# Swapping residues in an antibody against a Paenibacillus HIRAN domain-containing protein

Target sequence: MMFKWLFGKQKPNQDRLTMNDIDTDFRVVGVSFDNSNGMNRQNLLKKCVPDQEVTLKRKPSKKYPEAIEVWTKFGQIGFIDSHDAVDLAEIIDNGTRLSVKIKKITGGNAEKPNFGCIISVQEK

Starting antibody Fv: VH: EVQLVESGGGLVQPGGSLRLSCATSGYDIDDFGMHWVRQAPGKGLEWVASIFPSRNTTNYNQRFKGRFTISLDKSKRTAYLQMNSLRAEDTAVYYCASEFPYVMYYWGQGTLVTVSS VL: DIQMTQSPSSLSASVGDRVTITCRASQSVSEGDDNYLHWYQQKPGKAPKVLISYASNLESGVPSRFSGSGSGTDFTLTISSLQPEDFATYYCQHSLDPIETFGQGTKVEIK

This is the structural model for those sequences.
């Protein structure tokens, strides 16, 4: 172990993000729009409950290289916000396996008529 | 209710400058791409520029390279189009439109820019 | 940049006629199963409004006589039974790339 600068170049973890390095709760955005197949996300959210399973799907594009879609068994309910998606996309792209569930369904009341969704993300 | 309202149009001489504003309400401007689209009298729609607030990414139609600048003031929920070195062919109605994520769902009613001596 | 070419530039038709407008992109505007091609309707003195998204999705409040089809580079907007309120200019637009473009428009006039 002669070259300490070599170990410094291979330093731990800033190049290998894990869920321990970031917040694990995410607001789902785009919840008021239709999916590309025409399904309405608000109608899908009406069926959703806490602890329900969620799948995160990477959908990188020229316009949105960080894009992460949020899917339930009913269909896509939205996206991870682009600011949050940068780090989370790196974690997914590095091969990290994730367990994702709905933490909370918000809104759907007089003050906030549209439903919102917060998800919780953990490493498997 | 979502609203987009353009302002700042008017009569300007060739070589002059104008700054257009697009005031927004009823949605979170940080979640959407904002576009300027113009329409010369009797002509079709021409895409001008976009800004994506999450990374402040800007894109321009090369026809306007270096003359037009899009910007966003998030605290005022307002987008801008700075237009410099204006020419007669820049005479048009200028619309702002909000895109999410790939469809321009919301449009303002436009503001007229006339470039004439 | 991807160029969009519509055909025809204008047409005149009677109430009840079937109307077809085509849009061709200079390169594919499809990626995976998604078609990043949208149709807008613009009436005189008004802003455009989205009519059909992703080639074939009829937007809320749009009459069922409107339909869209196609993929890749070739797309079609159809009005199955033209009505007086359908006279307008129709635009296709792609949003696949950060640089977006509109077709030149198709003006539909009612006889």

The site centers on the target's Lys59–Ala67 loop and a stretch from Arg27 to Ser36, with Phe79 and Asp81–His83 alongside. Every structure and binding outcome here is computed, not measured. Numbering is sequential along each chain. Antibody residues are marked VH or VL, and unmarked residues are the target's. Each trial modifies the best design so far and is compared with it.

## Trial 1: VH p.Pro101Met

VH Pro101, in CDR-H3, rests against Tyr64 and Phe79 and makes a backbone hydrogen bond to Tyr64. True or false: methionine strengthens predicted binding?

True, and the swap is kept. The hydrogen bond goes, as does the VH Arg55–Glu66 salt bridge, but methionine contacts both rings and VH Phe100 reaches Val29. A long, flexible side chain probably suits this aromatic surface.

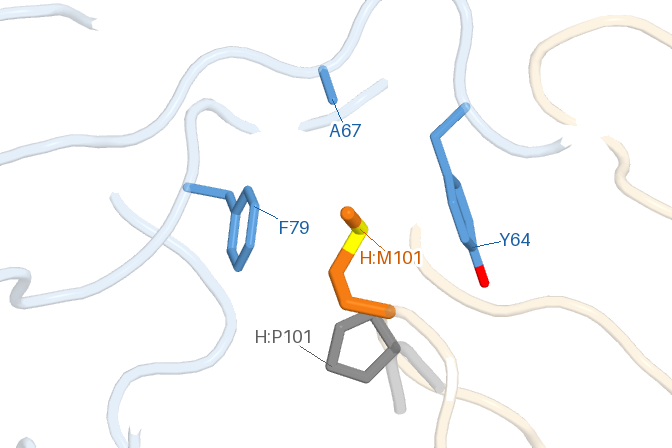
VH p.Pro101Met near Tyr64, Ala67 and Phe79, with the old side chain gray, the new one orange and target residues blue. Here and below, any dashes link polar atoms that lie close in one sampled model; the text goes by what most predictions agree on, which may be fewer bonds.

## Trial 2: VH p.Asp30Glu and VH p.Tyr102Arg

VH Asp30 grazes Ser82 and His83. VH Tyr102 hydrogen-bonds to Ser61 and lies against Lys63 and Tyr64. Do these swaps improve, impair or maintain predicted binding?

They greatly impair it, leaving no reliable binding position. Arginine may be repelled by Lys63, though neither swap is tested alone.

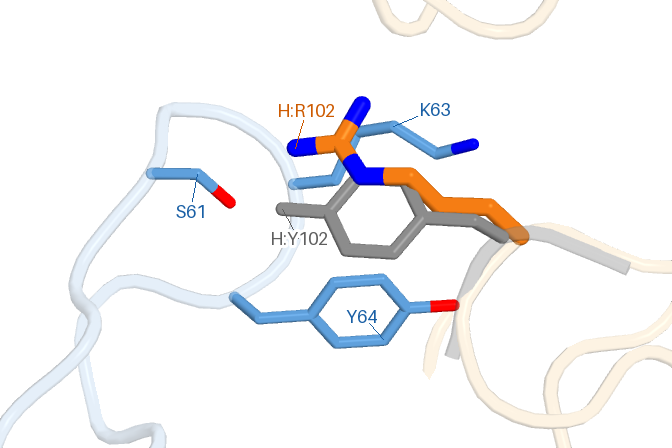
VH p.Tyr102Arg, overlaid on the earlier pose, near Ser61, Lys63 and Tyr64.

## Trial 3: VH p.Asp28Ile and VL p.Leu96Ile

VH Asp28 forms a salt bridge with Arg27 but sits near the like-charged Asp81. VL Leu96 brushes Lys63. How does this variant fare in prediction?

About equally, so it is not kept. Both isoleucines make only marginal contact, and VH Arg55 regains Glu66. The lost attraction and relieved repulsion may cancel.

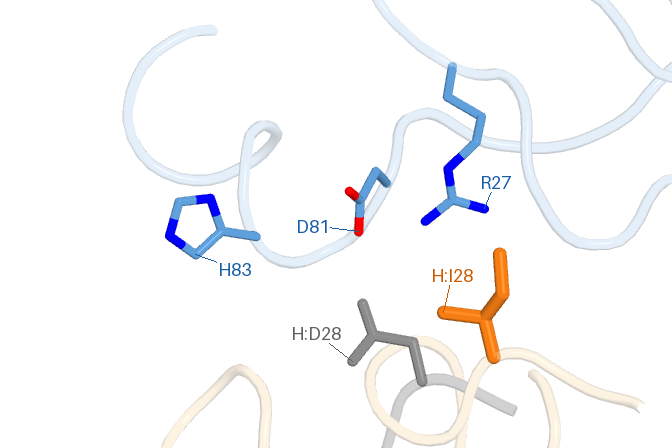
VH p.Asp28Ile near Arg27, Asp81 and His83.

## Trial 4: VH p.Met101Leu and VH p.Tyr105Ile

VH Met101 contacts Tyr64 and Phe79, while VH Tyr105 meets Phe33. True or false: these swaps strengthen predicted binding?

False; it gets much weaker. Isoleucine still meets Phe33, but leucine misses Tyr64 and VH Phe100 loses Phe79. Branched side chains may fit these rings poorly.

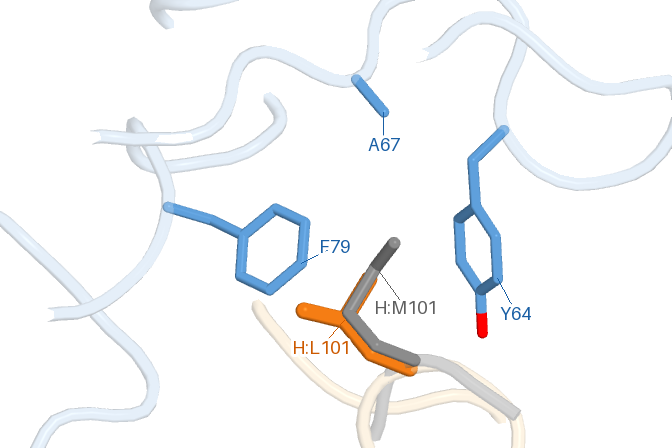
VH p.Met101Leu near Tyr64, Ala67 and Phe79.

## Trial 5: VH p.Asp28Phe and VH p.Glu99Asp

VH Asp28 pairs with Arg27. VH Glu99 pairs with Lys63 and hydrogen-bonds to Tyr64. Is binding expected to improve, decline or hold?

It likely declines sharply, and the antibody cannot be placed with confidence. The shorter acid may serve Lys63 less well, or the bulky phenylalanine may interfere.

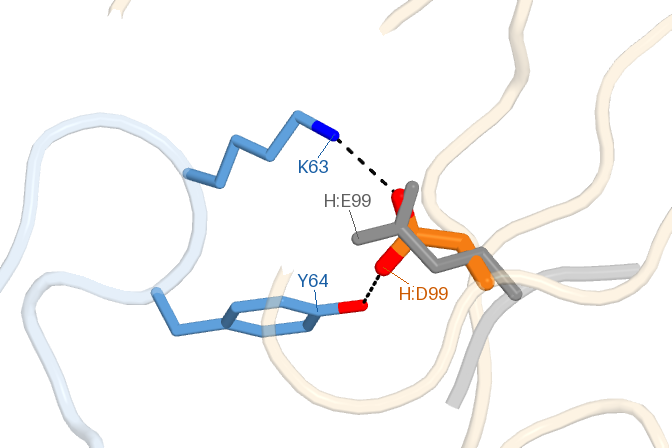
VH p.Glu99Asp near Lys63 and Tyr64.

## Trial 6: VH p.Tyr106Lys and VL p.Pro98Phe

VH Tyr106 lies against Phe33, and VL Pro98 against Lys62 and Lys63. How does the modelled variant compare?

It fares far worse. Lysine hardly reaches Phe33, VH Phe32 loses that ring too, and VL Phe98 retains only Lys63. Loss of aromatic cover around Phe33 is a plausible cause.

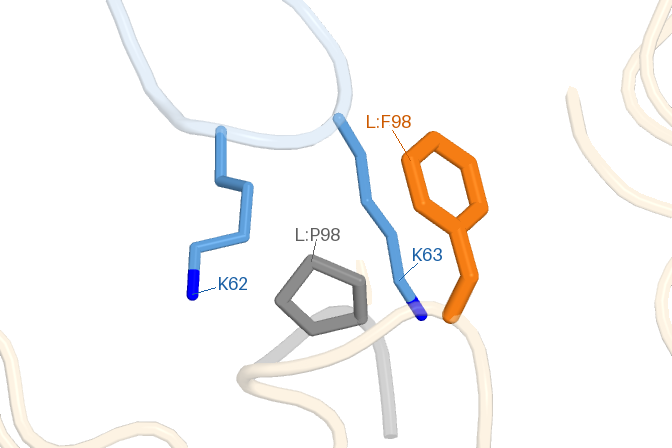
VL p.Pro98Phe near Lys62 and Lys63.

## Trial 7: VH p.Asp31Leu

VH Asp31 pairs with Arg27, contacts Val29, hydrogen-bonds to the Ser82 backbone and lies near Asp81. True or false: leucine strengthens predicted binding?

False; it is essentially unchanged, and aspartate stays. Leucine rests against Val29 and Asp81. Packing and reduced repulsion apparently offset the lost polar bonds.

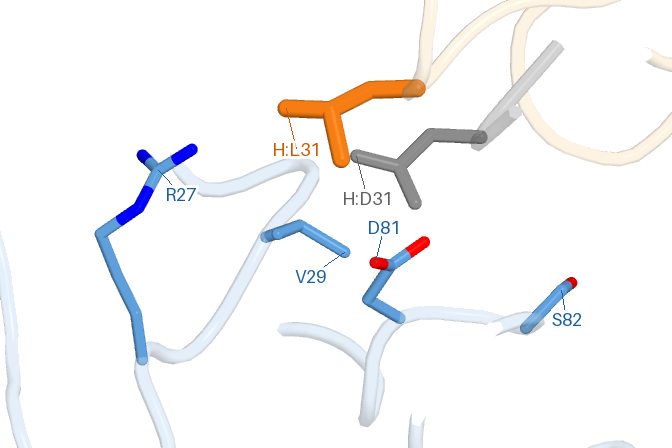
VH p.Asp31Leu near Arg27, Val29, Asp81 and Ser82.

## Trial 8: VH p.Tyr102His and VL p.Pro98Leu

VH Tyr102 engages Ser61, Lys63 and Tyr64, while VL Pro98 contacts Lys62 and Lys63. Do these swaps improve, impair or maintain predicted binding?

They improve it, and both are kept. Histidine preserves tyrosine's contacts, and leucine retains Lys63. VL Glu31 gains a hydrogen bond to the Lys62 backbone and VL Tyr36 reaches Ser61, although VL Ser95 loses its bond to Lys63. Together, the swaps may seat VL better against this loop.

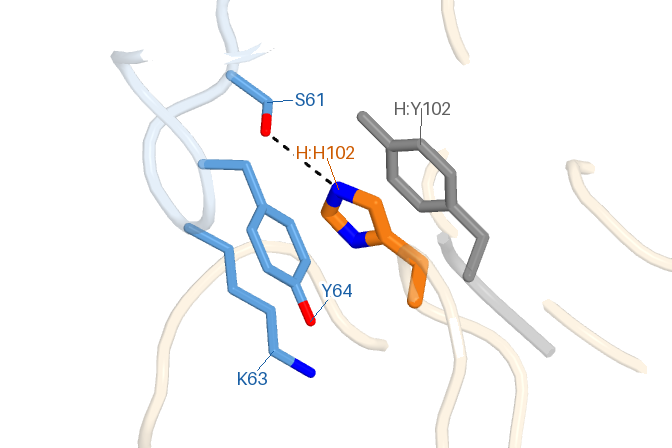
VH p.Tyr102His near Ser61, Lys63 and Tyr64.

## Trial 9: VH p.Arg55Ser and VH p.Met101Pro

VH Arg55 now hydrogen-bonds to the Lys63 backbone and touches Tyr64. VH Met101 contacts Tyr64 and Phe79. How does this variant fare in prediction?

Far worse. Serine keeps the hydrogen bond and meets Pro65, and proline contacts both rings. However, the antibody shifts, probably at the cost of its grip on the loop: VH His102 and VL Tyr36 lose Ser61, and VL Glu31 loses Lys62.

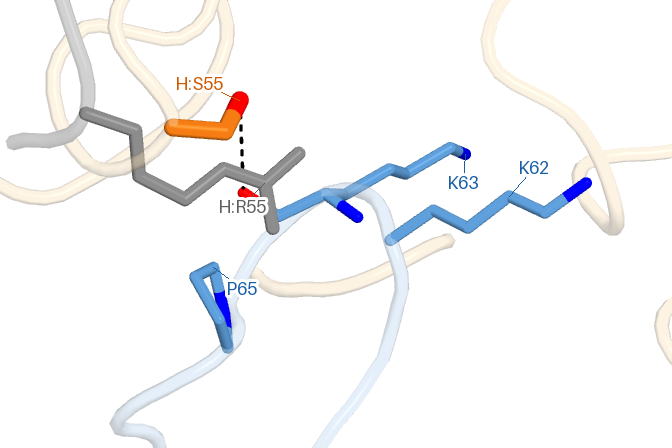
VH p.Arg55Ser near Lys62, Lys63 and Pro65, with the old binder overlaid on the new pose.

## Trial 10: VH p.Asp28Asn and VH p.Ile29Phe

In CDR-H1, VH Asp28 pairs with Arg27, while VH Ile29 makes no lasting target contact. True or false: these swaps strengthen predicted binding?

True, and both carry forward. Asparagine only skims Arg27, and phenylalanine has no stable target partner, so the contacts do not explain the gain.

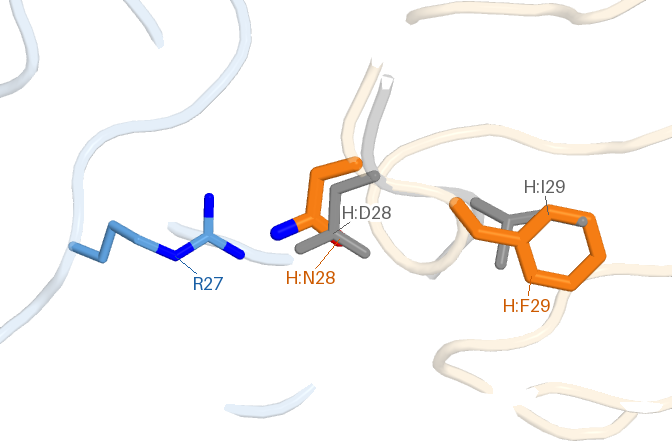
VH p.Asp28Asn and VH p.Ile29Phe near Arg27.

## Trial 11: VH p.Phe32Tyr and VL p.Ser60Asp

VH Phe32 contacts Phe33, and VL Ser60 hydrogen-bonds to the target's Asp34. Is binding expected to improve, decline or hold?

It likely declines. Tyrosine keeps Phe33, but VH Tyr106 loses it. The new aspartate also replaces a hydrogen bond with a like charge beside Asp34. Either effect could contribute.

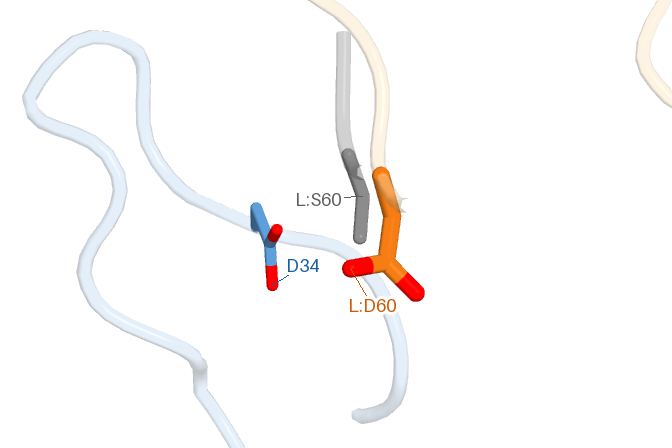
VL p.Ser60Asp near the target's Asp34.

## Trial 12: VH p.Glu99Asp and VL p.Glu31Ala

VH Glu99 bonds to Lys63 and Tyr64. VL Glu31 touches Ser61 and hydrogen-bonds to the Lys62 backbone. How does the modelled variant compare?

It fares much worse. Aspartate keeps both bonds, whereas alanine loses steady contact. This suggests that VL Glu31 matters, although the shorter VH acid may share the blame.

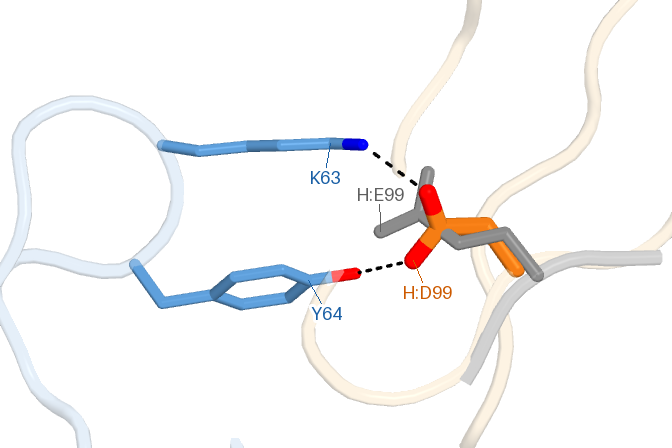
VH p.Glu99Asp near Lys63 and Tyr64.

## Trial 13: VH p.Tyr105His

VH Tyr105 lies against Phe33. True or false: histidine strengthens predicted binding?

False; it stays about the same, and tyrosine remains. Histidine also contacts Phe33, so a smaller ring seems sufficient.

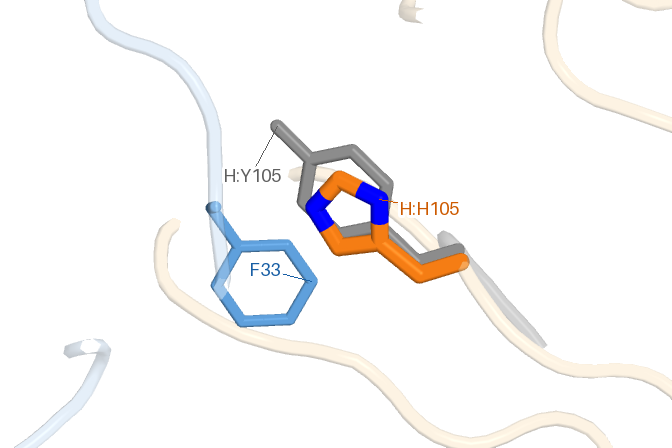
VH p.Tyr105His near Phe33.

## Trial 14: VH p.Met101Pro and VL p.Glu100Asp

VH Met101 contacts Tyr64 and Phe79, and VL Glu100 pairs with Lys63. Do these swaps improve, impair or maintain predicted binding?

They severely impair it. Both new residues keep those partners, though VL Tyr36 loses Ser61. The contacts explain little, but the result agrees with methionine's advantage in trial 1.

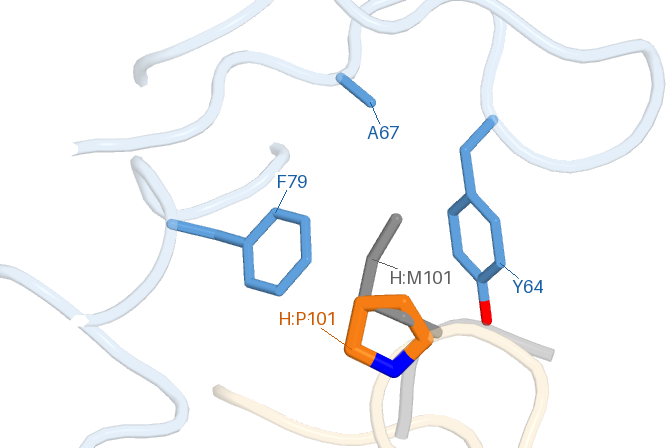
VH p.Met101Pro near Tyr64, Ala67 and Phe79.

## Trial 15: VL p.Glu31Ala and VL p.Asp97Leu

VL Glu31 engages Ser61 and Lys62, while VL Asp97 lightly touches Lys62 and Lys63. How does this variant fare in prediction?

Far worse, with no dependable pose. Removing both acids probably weakens attraction to the lysine-rich loop.

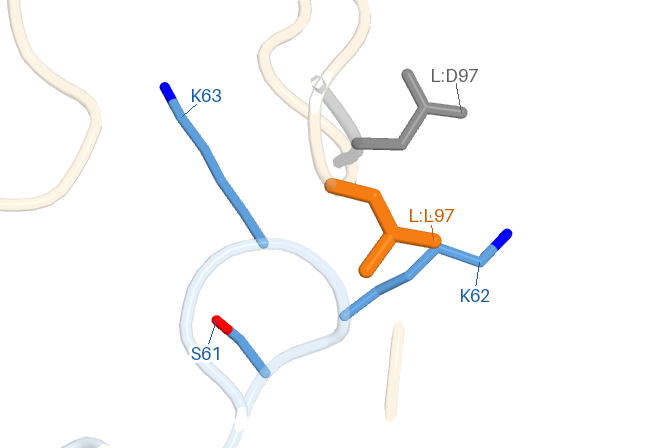
VL p.Asp97Leu, overlaid on the earlier pose, near Ser61, Lys62 and Lys63.

## Trial 16: VH p.His102Lys and VL p.Glu31Asp

VH His102 engages Ser61, Lys63 and Tyr64. VL Glu31 contacts Ser61 and Lys62. True or false: these swaps strengthen predicted binding?

False; it weakens greatly, and the antibody's placement becomes uncertain. Lysine, like arginine earlier, may be repelled by the loop, and aspartate may fall short of Lys62.

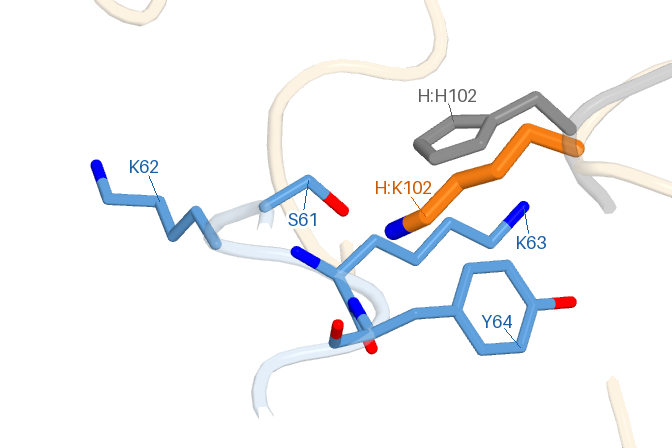
VH p.His102Lys, overlaid on the earlier pose, near Ser61, Lys62, Lys63 and Tyr64.

## The best design

The best design comes from trial 10 and carries VH p.Asp28Asn, p.Ile29Phe, p.Pro101Met and p.Tyr102His, plus VL p.Pro98Leu. It is predicted to bind far better than the start, with a confidently modelled interface.

Final sequence: VH: EVQLVESGGGLVQPGGSLRLSCATSGYNFDDFGMHWVRQAPGKGLEWVASIFPSRNTTNYNQRFKGRFTISLDKSKRTAYLQMNSLRAEDTAVYYCASEFMHVMYYWGQGTLVTVSS VL: DIQMTQSPSSLSASVGDRVTITCRASQSVSEGDDNYLHWYQQKPGKAPKVLISYASNLESGVPSRFSGSGSGTDFTLTISSLQPEDFATYYCQHSLDLIETFGQGTKVEIK

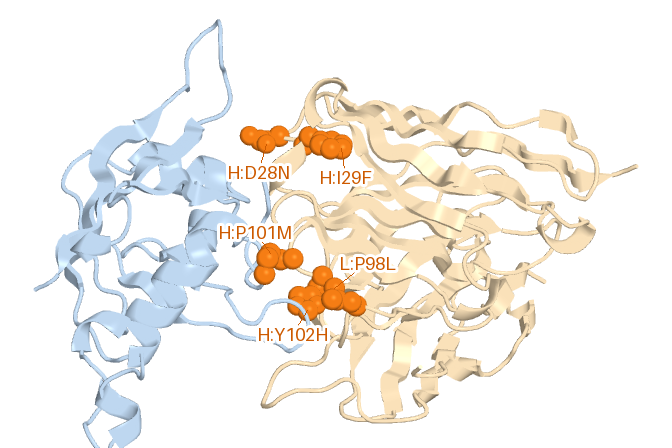
The final complex, with the target pale blue, the binder pale orange and side chains that differ from the start as orange spheres.

## What this target wants

The predictions favor acids facing the lysine-rich loop: VH Glu99 and VL Glu100 at Lys63, VL Asp34 at Lys59, and VL Glu31 at the Lys62 backbone. Against Ser61, Lys63 and Tyr64, they favor a hydrogen-bonding ring at VH 102, with histidine best when accompanied by VL Leu98.

They also favor flexible methionine at VH 101 against Tyr64 and Phe79, and aromatic side chains at VH 32, 100, 105 and 106 around Phe33. Salt bridges to Arg27 appear individually dispensable.

The predictions argue against proline at VH 101. More tentatively, because the evidence comes from paired swaps, they discourage arginine or lysine at VH 102, shortening or removing the loop-facing glutamates, stripping rings from around Phe33, and placing an acid at VL 60 beside the target's Asp34.